Tuning a nanobody against a plant sialate O-acetylesterase domain

The target is a sialate O-acetylesterase domain-containing protein from a flowering plant (Mesangiospermae). The site of interest is a patch of loops and neighbouring helices, and the binder is a 126-residue nanobody. All structures and binding outcomes here are predictions from modelled complexes, with nothing measured.

Target sequence: MAARLLGMLPTVIFLLAGQSNMGGRGGATKGPWDGVVPPECAPSPRILRLSPDLHWEEAHEPLHAGIDVHNVLGVGPGMAFAHTLLSSSSTSGVIGLVPCAQGGTPIANWSRGTDLYDRMVTRARAATAATGASLGALLWYQGEADTIRREDAEVYAGRMEAMVRDVRRDLHMPDLLVIQVGIATGQGKFVDLVREAQRKVRLPRLRYVDAKGLPIANDYTHLTTPAQVRLGKMLAKAYLSTL

Starting nanobody: QVQLQESGGGLVQAGGSLTLSCAVSGLTSSVYTMGWFRQAPGKEREFVAAINTIVNRTYYTDSVKGRFTISRDNAKNTVFLQMNSLKPEDTAVYYCAAATDADVPFIEDPENYDYWGQGTQVTVSS

Computed backbone of the complex, before any changes:
Amino acid sequence: MAARLLGMLPTVIFLLAGQSNMGGRGGATKGPWDGVVPPECAPSPRILRLSPDLHWEEAHEPLHAGIDVHNVLGVGPGMAFAHTLLSSSSTSGVIGLVPCAQGGTPIANWSRGTDLYDRMVTRARAATAATGASLGALLWYQGEADTIRREDAEVYAGRMEAMVRDVRRDLHMPDLLVIQVGIATGQGKFVDLVREAQRKVRLPRLRYVDAKGLPIANDYTHLTTPAQVRLGKMLAKAYLSTL
Amino acid sequence: QVQLQESGGGLVQAGGSLTLSCAVSGLTSSVYTMGWFRQAPGKEREFVAAINTIVNRTYYTDSVKGRFTISRDNAKNTVFLQMNSLKPEDTAVYYCAAATDADVPFIEDPENYDYWGQGTQVTVSS
């Protein structure tokens, strides 16, 4: 059977969804991953991930290995997020991370009934069923792909709103906290339109964390390793502020 | 190594149609963005169309929207460009390009594609 979790199971669980900057490209732009793992991203027996095969295992970078397929992976925000929670006096348990991201994907491919949406819901259900622990939040970093076509940027807010409502309904969690990252970069020219759409989304228990201004790699799209560490800390601060 | 070979170019009268093919060989499992670019004499290579093969999402430069269609077969080893309502301005050498990442930073920028074909000439007479 599934590997024993060393007698430990997650006490709180987080979904990590979106595209390449959630999946992690720190140290992995324009070549193979440089292998640099900052102390803020080191493995810990108190930080687990849900594997591609739906088993809890110790997490390590690249956190999205086997999930964000067909891309070179590097450091993302998830490990730094988890470490920051563990440093908080309000966190005494085990952090469960559920990698769900897939690079290069526009928000339309995350609508209810699409493969990415279904995979995220399946993984969320498996994660909570195995432990009995609840979801602390959905962490969402996506939108760069929606900057390529104006029409995608213009409908982003409505699509984001629908996706969040559908996830809350399908998981039976009407109060699921969602932390949305405002994109810093794009894969096309309509970055400002998507960023404005992201700020316009209005739902209860939705928080906004702005990635603009974080260090960007020389591909002009992906966050550097230090930027990912900072983003992880910002996400954790946002989560902790809701407790 | 990924290798790309275009075919299907030729001479056609304005208003006509052509289908370009791009056969992909080698380490095809590492290619997740395919694009078509074109270069007219004396001009820079310009973006025409691209497809993200993870989600089959397509993109087009404005001048070809509604006239050109990029597609791939189910085996994922051949990419097509169906060109309808051709104009003399479409005259160029057409290049197939591939990137190893599904999340190409700027999909219209040729610098972000890792592999290129040798090109096929399309000539549209007035």

Residues are numbered sequentially along each chain, without an antibody numbering scheme. Of the nanobody's binding loops, CDR1 meets target His70, CDR2 extends toward target Pro106 and Arg149, and CDR3 reaches target Ser20, Gln187 and Tyr220. Each step makes changes to the baseline, the best nanobody so far.

1. As a result of Thr100Ile/Phe106Tyr in CDR3, predicted affinity drops, so the baseline stays. Binder residue 100 only grazes target His70 either way. Binder Phe106 rests against target Gln187 and Tyr220, while the tyrosine contacts Gln187 and Gly188. Letting go of the target's Tyr220 loop may be the cost.

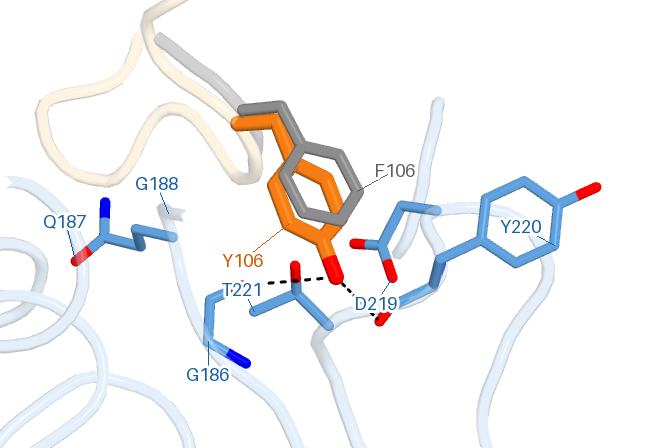
Phe106Tyr, with the old side chain gray, the new one orange, and target residues including Gln187, Gly188 and Tyr220 blue. These views use one predicted model apiece and draw its polar contacts as dashes; some don't hold up in repeat predictions, and the text doesn't count them.

2. Asp101Tyr/Asp103Ser in CDR3 is a predicted setback and is dropped. Binder Asp103 hydrogen-bonds to target Ser20 and His222 and forms a salt bridge with Arg25. The shorter, neutral serine keeps only the Ser20 bond, a plausible reason for the loss. At binder position 101, faint contact with target His70, Asn71 and Val72 gives way to packing against Lys30.

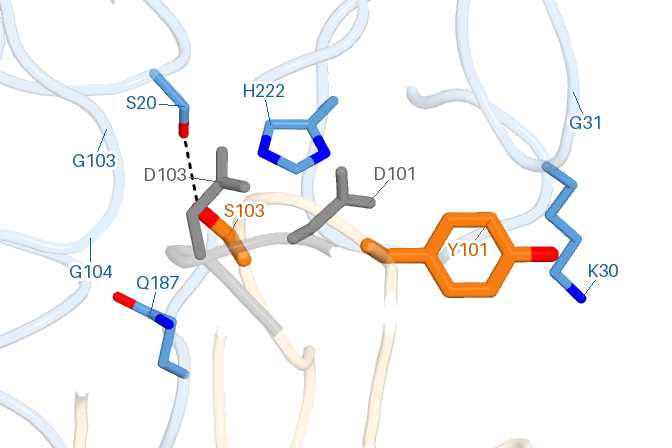
Asp103Ser and Asp101Tyr, with target Ser20, Lys30 and His222.

3. The CDR2 variant Asn52Thr/Tyr59Arg is predicted to engage the target far less strongly than the baseline. Binder Asn52 normally bonds to the backbone of target Gly104, and binder Tyr59 lies against target Ile148 and Arg149. An arginine there might be repelled by Arg149, but the variant has no reliable modelled placement to confirm this.

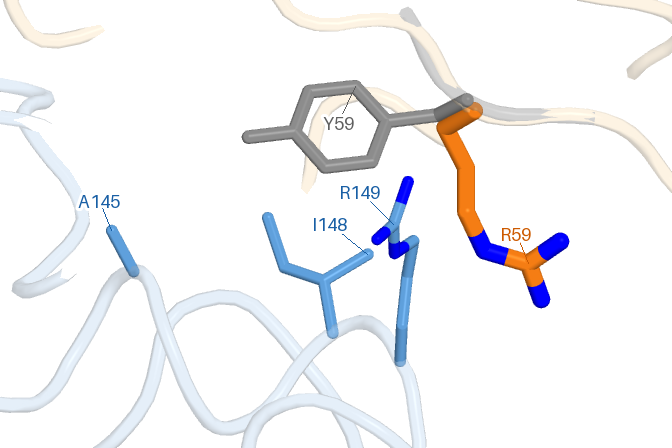
Tyr59Arg laid onto the baseline's pose, beside target Ala145, Ile148 and Arg149.

4. For Tyr32Val/Arg57Ser, in CDR1 and CDR2, the computed call is that binding is about flat, and the baseline stands. Binder Val32 still touches target His70 but lacks the tyrosine's hydrogen bond. Binder Ser57 gives up a salt bridge to target Asp152 and most contact with Pro106, yet also removes a positive charge near Arg149 and Arg159. These effects may cancel.

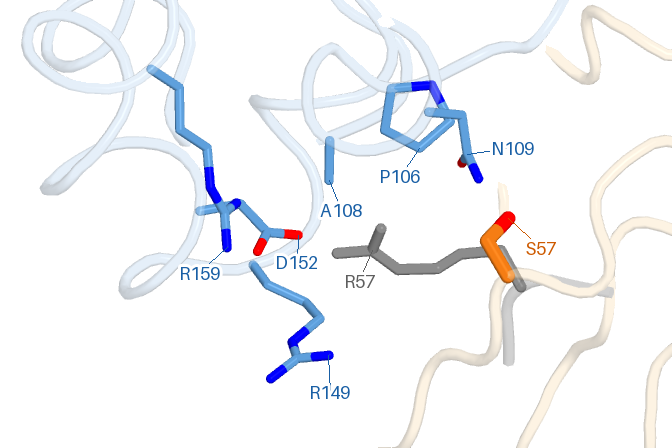
Arg57Ser among target Pro106, Arg149, Asp152 and Arg159.

5. With Asp101Tyr/Val104Asn in CDR3, modelled affinity falls. Binder Tyr101 now leans on target Asn71 and bonds to Asp219, but binder Asn104 loses the backbone hydrogen bond that valine makes to target Gln187. A branched, nonpolar side chain may help position this stretch of backbone.

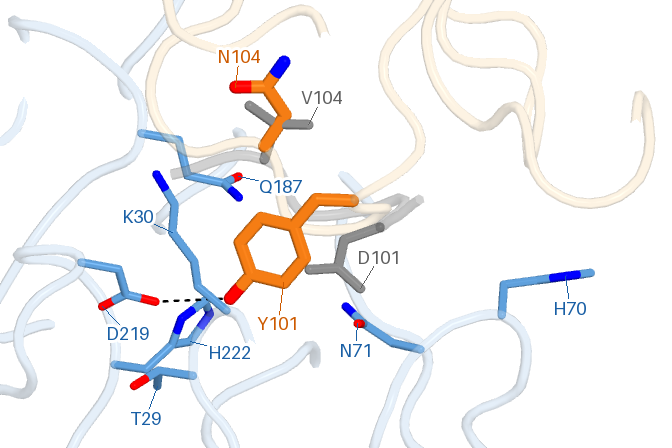
Asp101Tyr and Val104Asn, with target Asn71, Gln187 and Asp219.

6. Asp101Tyr/Asn112Asp in CDR3 leaves predicted binding about as it is, and is not kept. Binder Tyr101 only brushes target His70 and Asn71, binder residue 112 has no lasting contact either way, and binder Ala102 gains a backbone bond to target His70. The tyrosine seems tolerable, which points toward its partner changes in steps 2 and 5.

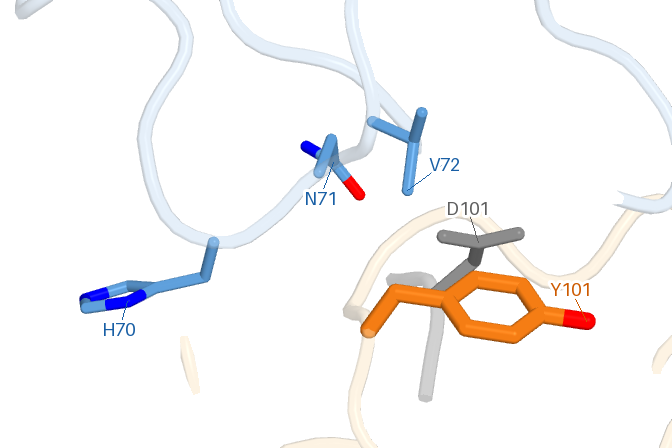
Asp101Tyr beside target His70, Asn71 and Val72.

7. As a result of Val55Thr/Tyr59Asp in CDR2, predicted affinity drops sharply. In the baseline, binder Val55 contacts target Asn109 and binder Tyr59 covers target Ile148 and Arg149. Both replacements are more polar and may sacrifice that packing, though no dependable complex emerges to show it.

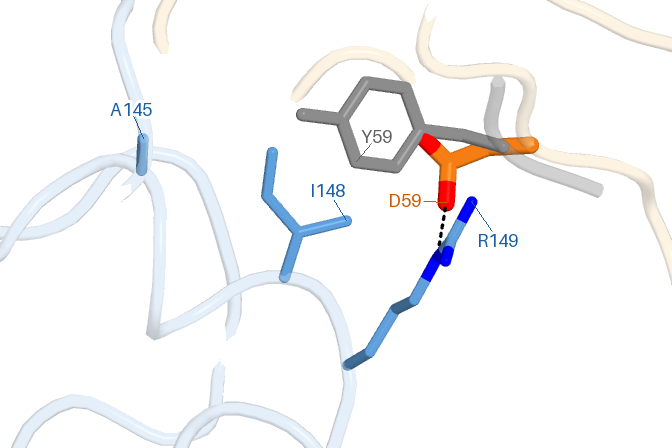
Tyr59Asp with target Ala145, Ile148 and Arg149.

8. Asp103Arg/Phe106Leu in CDR3 is expected to be a major setback. The binder's position becomes uncertain, so the new contacts are unknown. Arginine would reverse the charge facing target Arg25, and leucine would remove the ring that meets target Gln187 and Tyr220. Either could contribute.

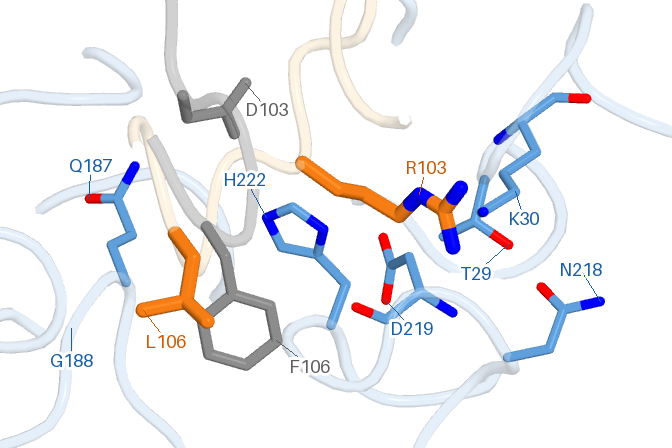
Asp103Arg and Phe106Leu laid onto the baseline's pose, near target Gln187, Asp219 and His222.

9. The CDR3 variant Asp101Glu/Phe106His is predicted to engage the target more strongly, and becomes the baseline. Where aspartate hardly reaches, the longer binder Glu101 settles against target Asn71 and Val72 and bonds to the Val72 backbone. Binder His106 keeps contact with target Gln187 and trades Tyr220 packing for a hydrogen bond to Thr221. CDR2 contacts also shift, and neither change can be credited alone.

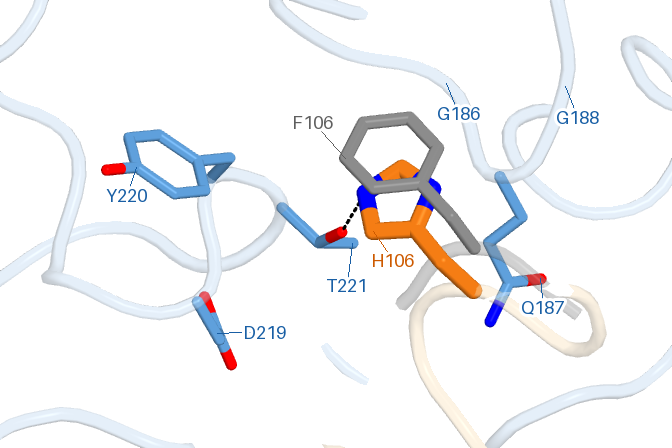
Phe106His with target Gln187, Tyr220 and Thr221.

10. For Arg57Tyr/Val104Ile, in CDR2 and CDR3, the computed call is that binding is up, and both carry forward. Binder Tyr57 lies against target Pro106, Arg149 and Asp152, hydrogen-bonding to the last two. It gives up arginine's salt bridge, but a neutral, polar ring probably suits this patch of mixed charges better. Binder Ile104 preserves the backbone bond to target Gln187.

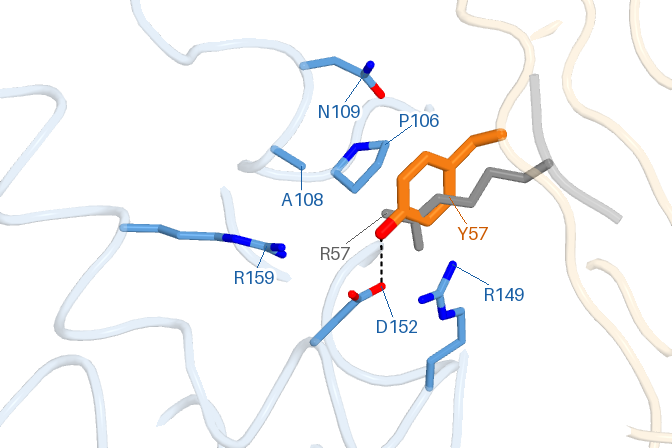
Arg57Tyr among target Pro106, Arg149, Asp152 and Arg159.

11. With Val55Phe/Pro105Glu, in CDR2 and CDR3, modelled affinity falls steeply. Binder Pro105 sits against target Asp219, so glutamate could bring like charges together while loosening the loop. Phenylalanine may also crowd target Asn109, where valine fits. Without a trustworthy pose, both ideas remain conjecture.

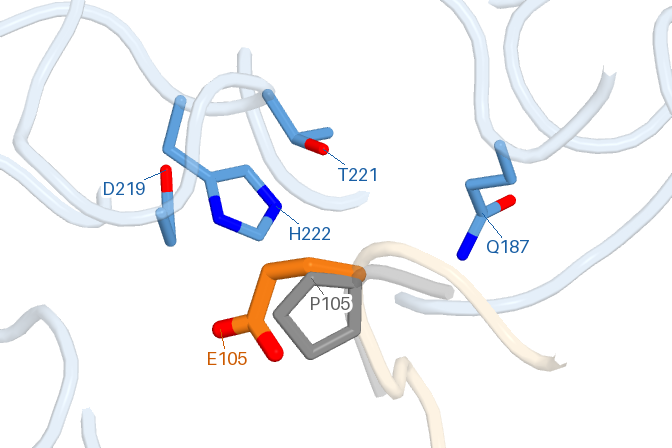
Pro105Glu near target Gln187, Asp219, Thr221 and His222.

12. Tyr57Ser/Pro105Lys greatly weakens predicted binding. Binder Ser57 retains none of the tyrosine's steady contacts. Binder Lys105 touches target Asp219 and Tyr220 but shows no salt bridge, and binder Glu101 loses its bond to target Val72. Both the missing ring and a less rigid CDR3 could be responsible.

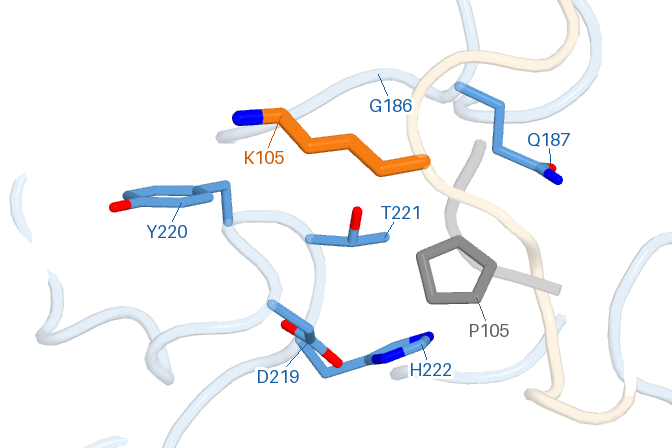
Pro105Lys with target Gln187, Asp219 and Tyr220.

13. As a result of Tyr32Lys/Glu101Ile, in CDR1 and CDR3, predicted affinity declines. Binder Lys32 touches target His70 without the tyrosine's hydrogen bond. Nonpolar binder Ile101 cannot replace glutamate's bond to target Val72 and only skims Asn71. Together they appear to loosen the hold on this target loop.

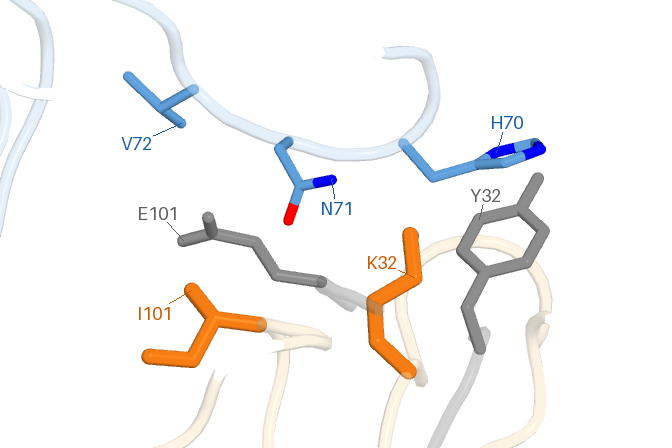
Glu101Ile and Tyr32Lys beside target His70, Asn71 and Val72.

14. Thr58Asp/Asp103Ala, in CDR2 and CDR3, is predicted to be a large setback. Binder residue 58 scarcely meets target Arg149 in either form. Alanine at binder position 103 keeps a backbone bond to target Asn71 and contact with Gly103, but loses the Arg25 salt bridge and bonds to Ser20, Gly104, Gln187 and His222. That lost network is the likelier cause.

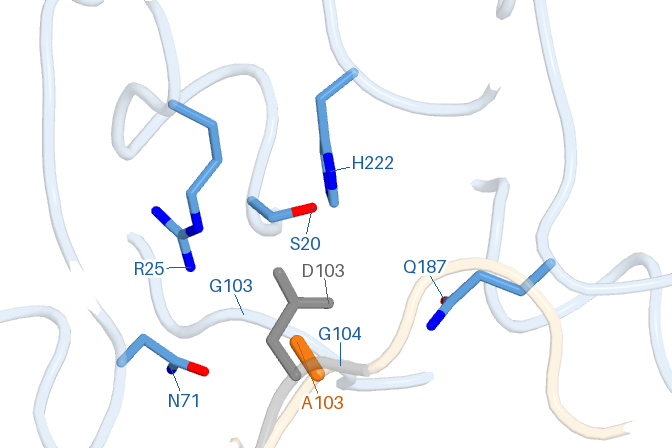
Asp103Ala with target Ser20, Arg25, Gln187 and His222.

15. The Ile54Leu/His106Phe variant, changed in CDR2 and CDR3, is predicted to engage the target more strongly, and becomes the baseline. Binder residue 54 moves its packing from target His70 to Gln102. The restored binder Phe106 exchanges hydrogen bonds to target Asp219 and Thr221 for contact with Tyr220. Leucine's shape, the aromatic pairing or both may help.

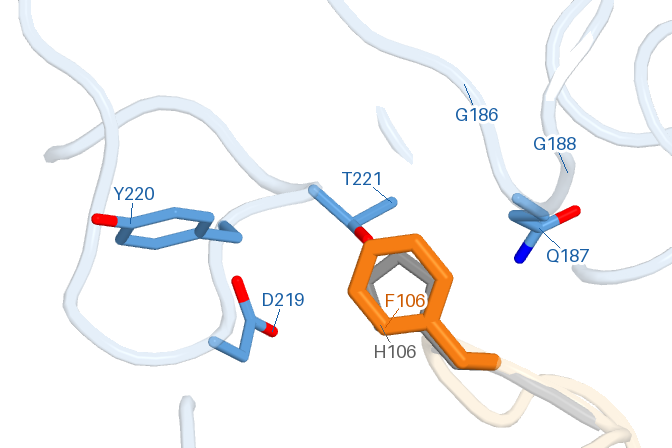
His106Phe with target Gln187, Asp219, Tyr220 and Thr221.

16. For Leu54Gln/Tyr59Ser in CDR2, the computed call is that binding is far down. Binder Gln54 adds hydrogen bonds to target Gln102 and the Gly103 backbone. However, the small binder Ser59 loses target Arg149 and hardly reaches Ile148, while binder Asp103 loses its bonds to target Gln187 and His222. The new bonds apparently cannot compensate.

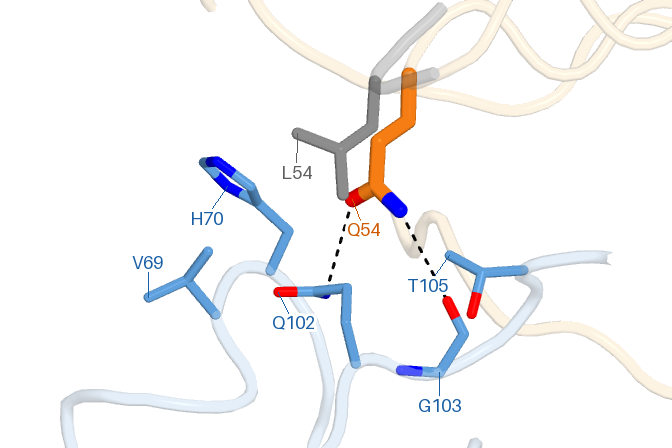
Leu54Gln with target His70, Gln102 and Gly103.

The best design comes from step 15 and is predicted to bind far better than the start, with a confidently modelled interface. It carries Ile54Leu/Arg57Tyr/Asp101Glu/Val104Ile, with position 106 back at phenylalanine.

Final nanobody: QVQLQESGGGLVQAGGSLTLSCAVSGLTSSVYTMGWFRQAPGKEREFVAAINTLVNYTYYTDSVKGRFTISRDNAKNTVFLQMNSLKPEDTAVYYCAAATEADIPFIEDPENYDYWGQGTQVTVSS

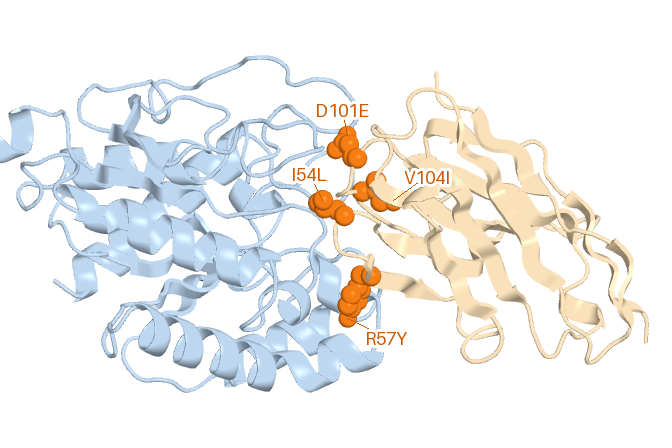
The final complex, with the target pale blue, the binder pale orange and side chains that differ from the start as orange spheres.

What does this target want? Because changes come in pairs, preferences at single positions are inferences. In the binder's CDR3, the predictions favor Asp103 in the polar pocket formed by target Ser20, Arg25 and His222. Around it, they favor a glutamate at 101 long enough to reach target Val72, a branched nonpolar residue at 104, proline at 105, and a ring at 106 that holds the target's Tyr220 loop.

In the binder's CDR2, they favor tyrosines at 57 and 59 across target Ile148, Arg149 and Asp152, supported by leucine at 54 and valine at 55. The changes to avoid are removing or reversing the charge of binder Asp103, replacing Tyr59 with a small or charged residue, and putting a charge in place of Pro105. Every variant that does one of these is predicted to bind less well.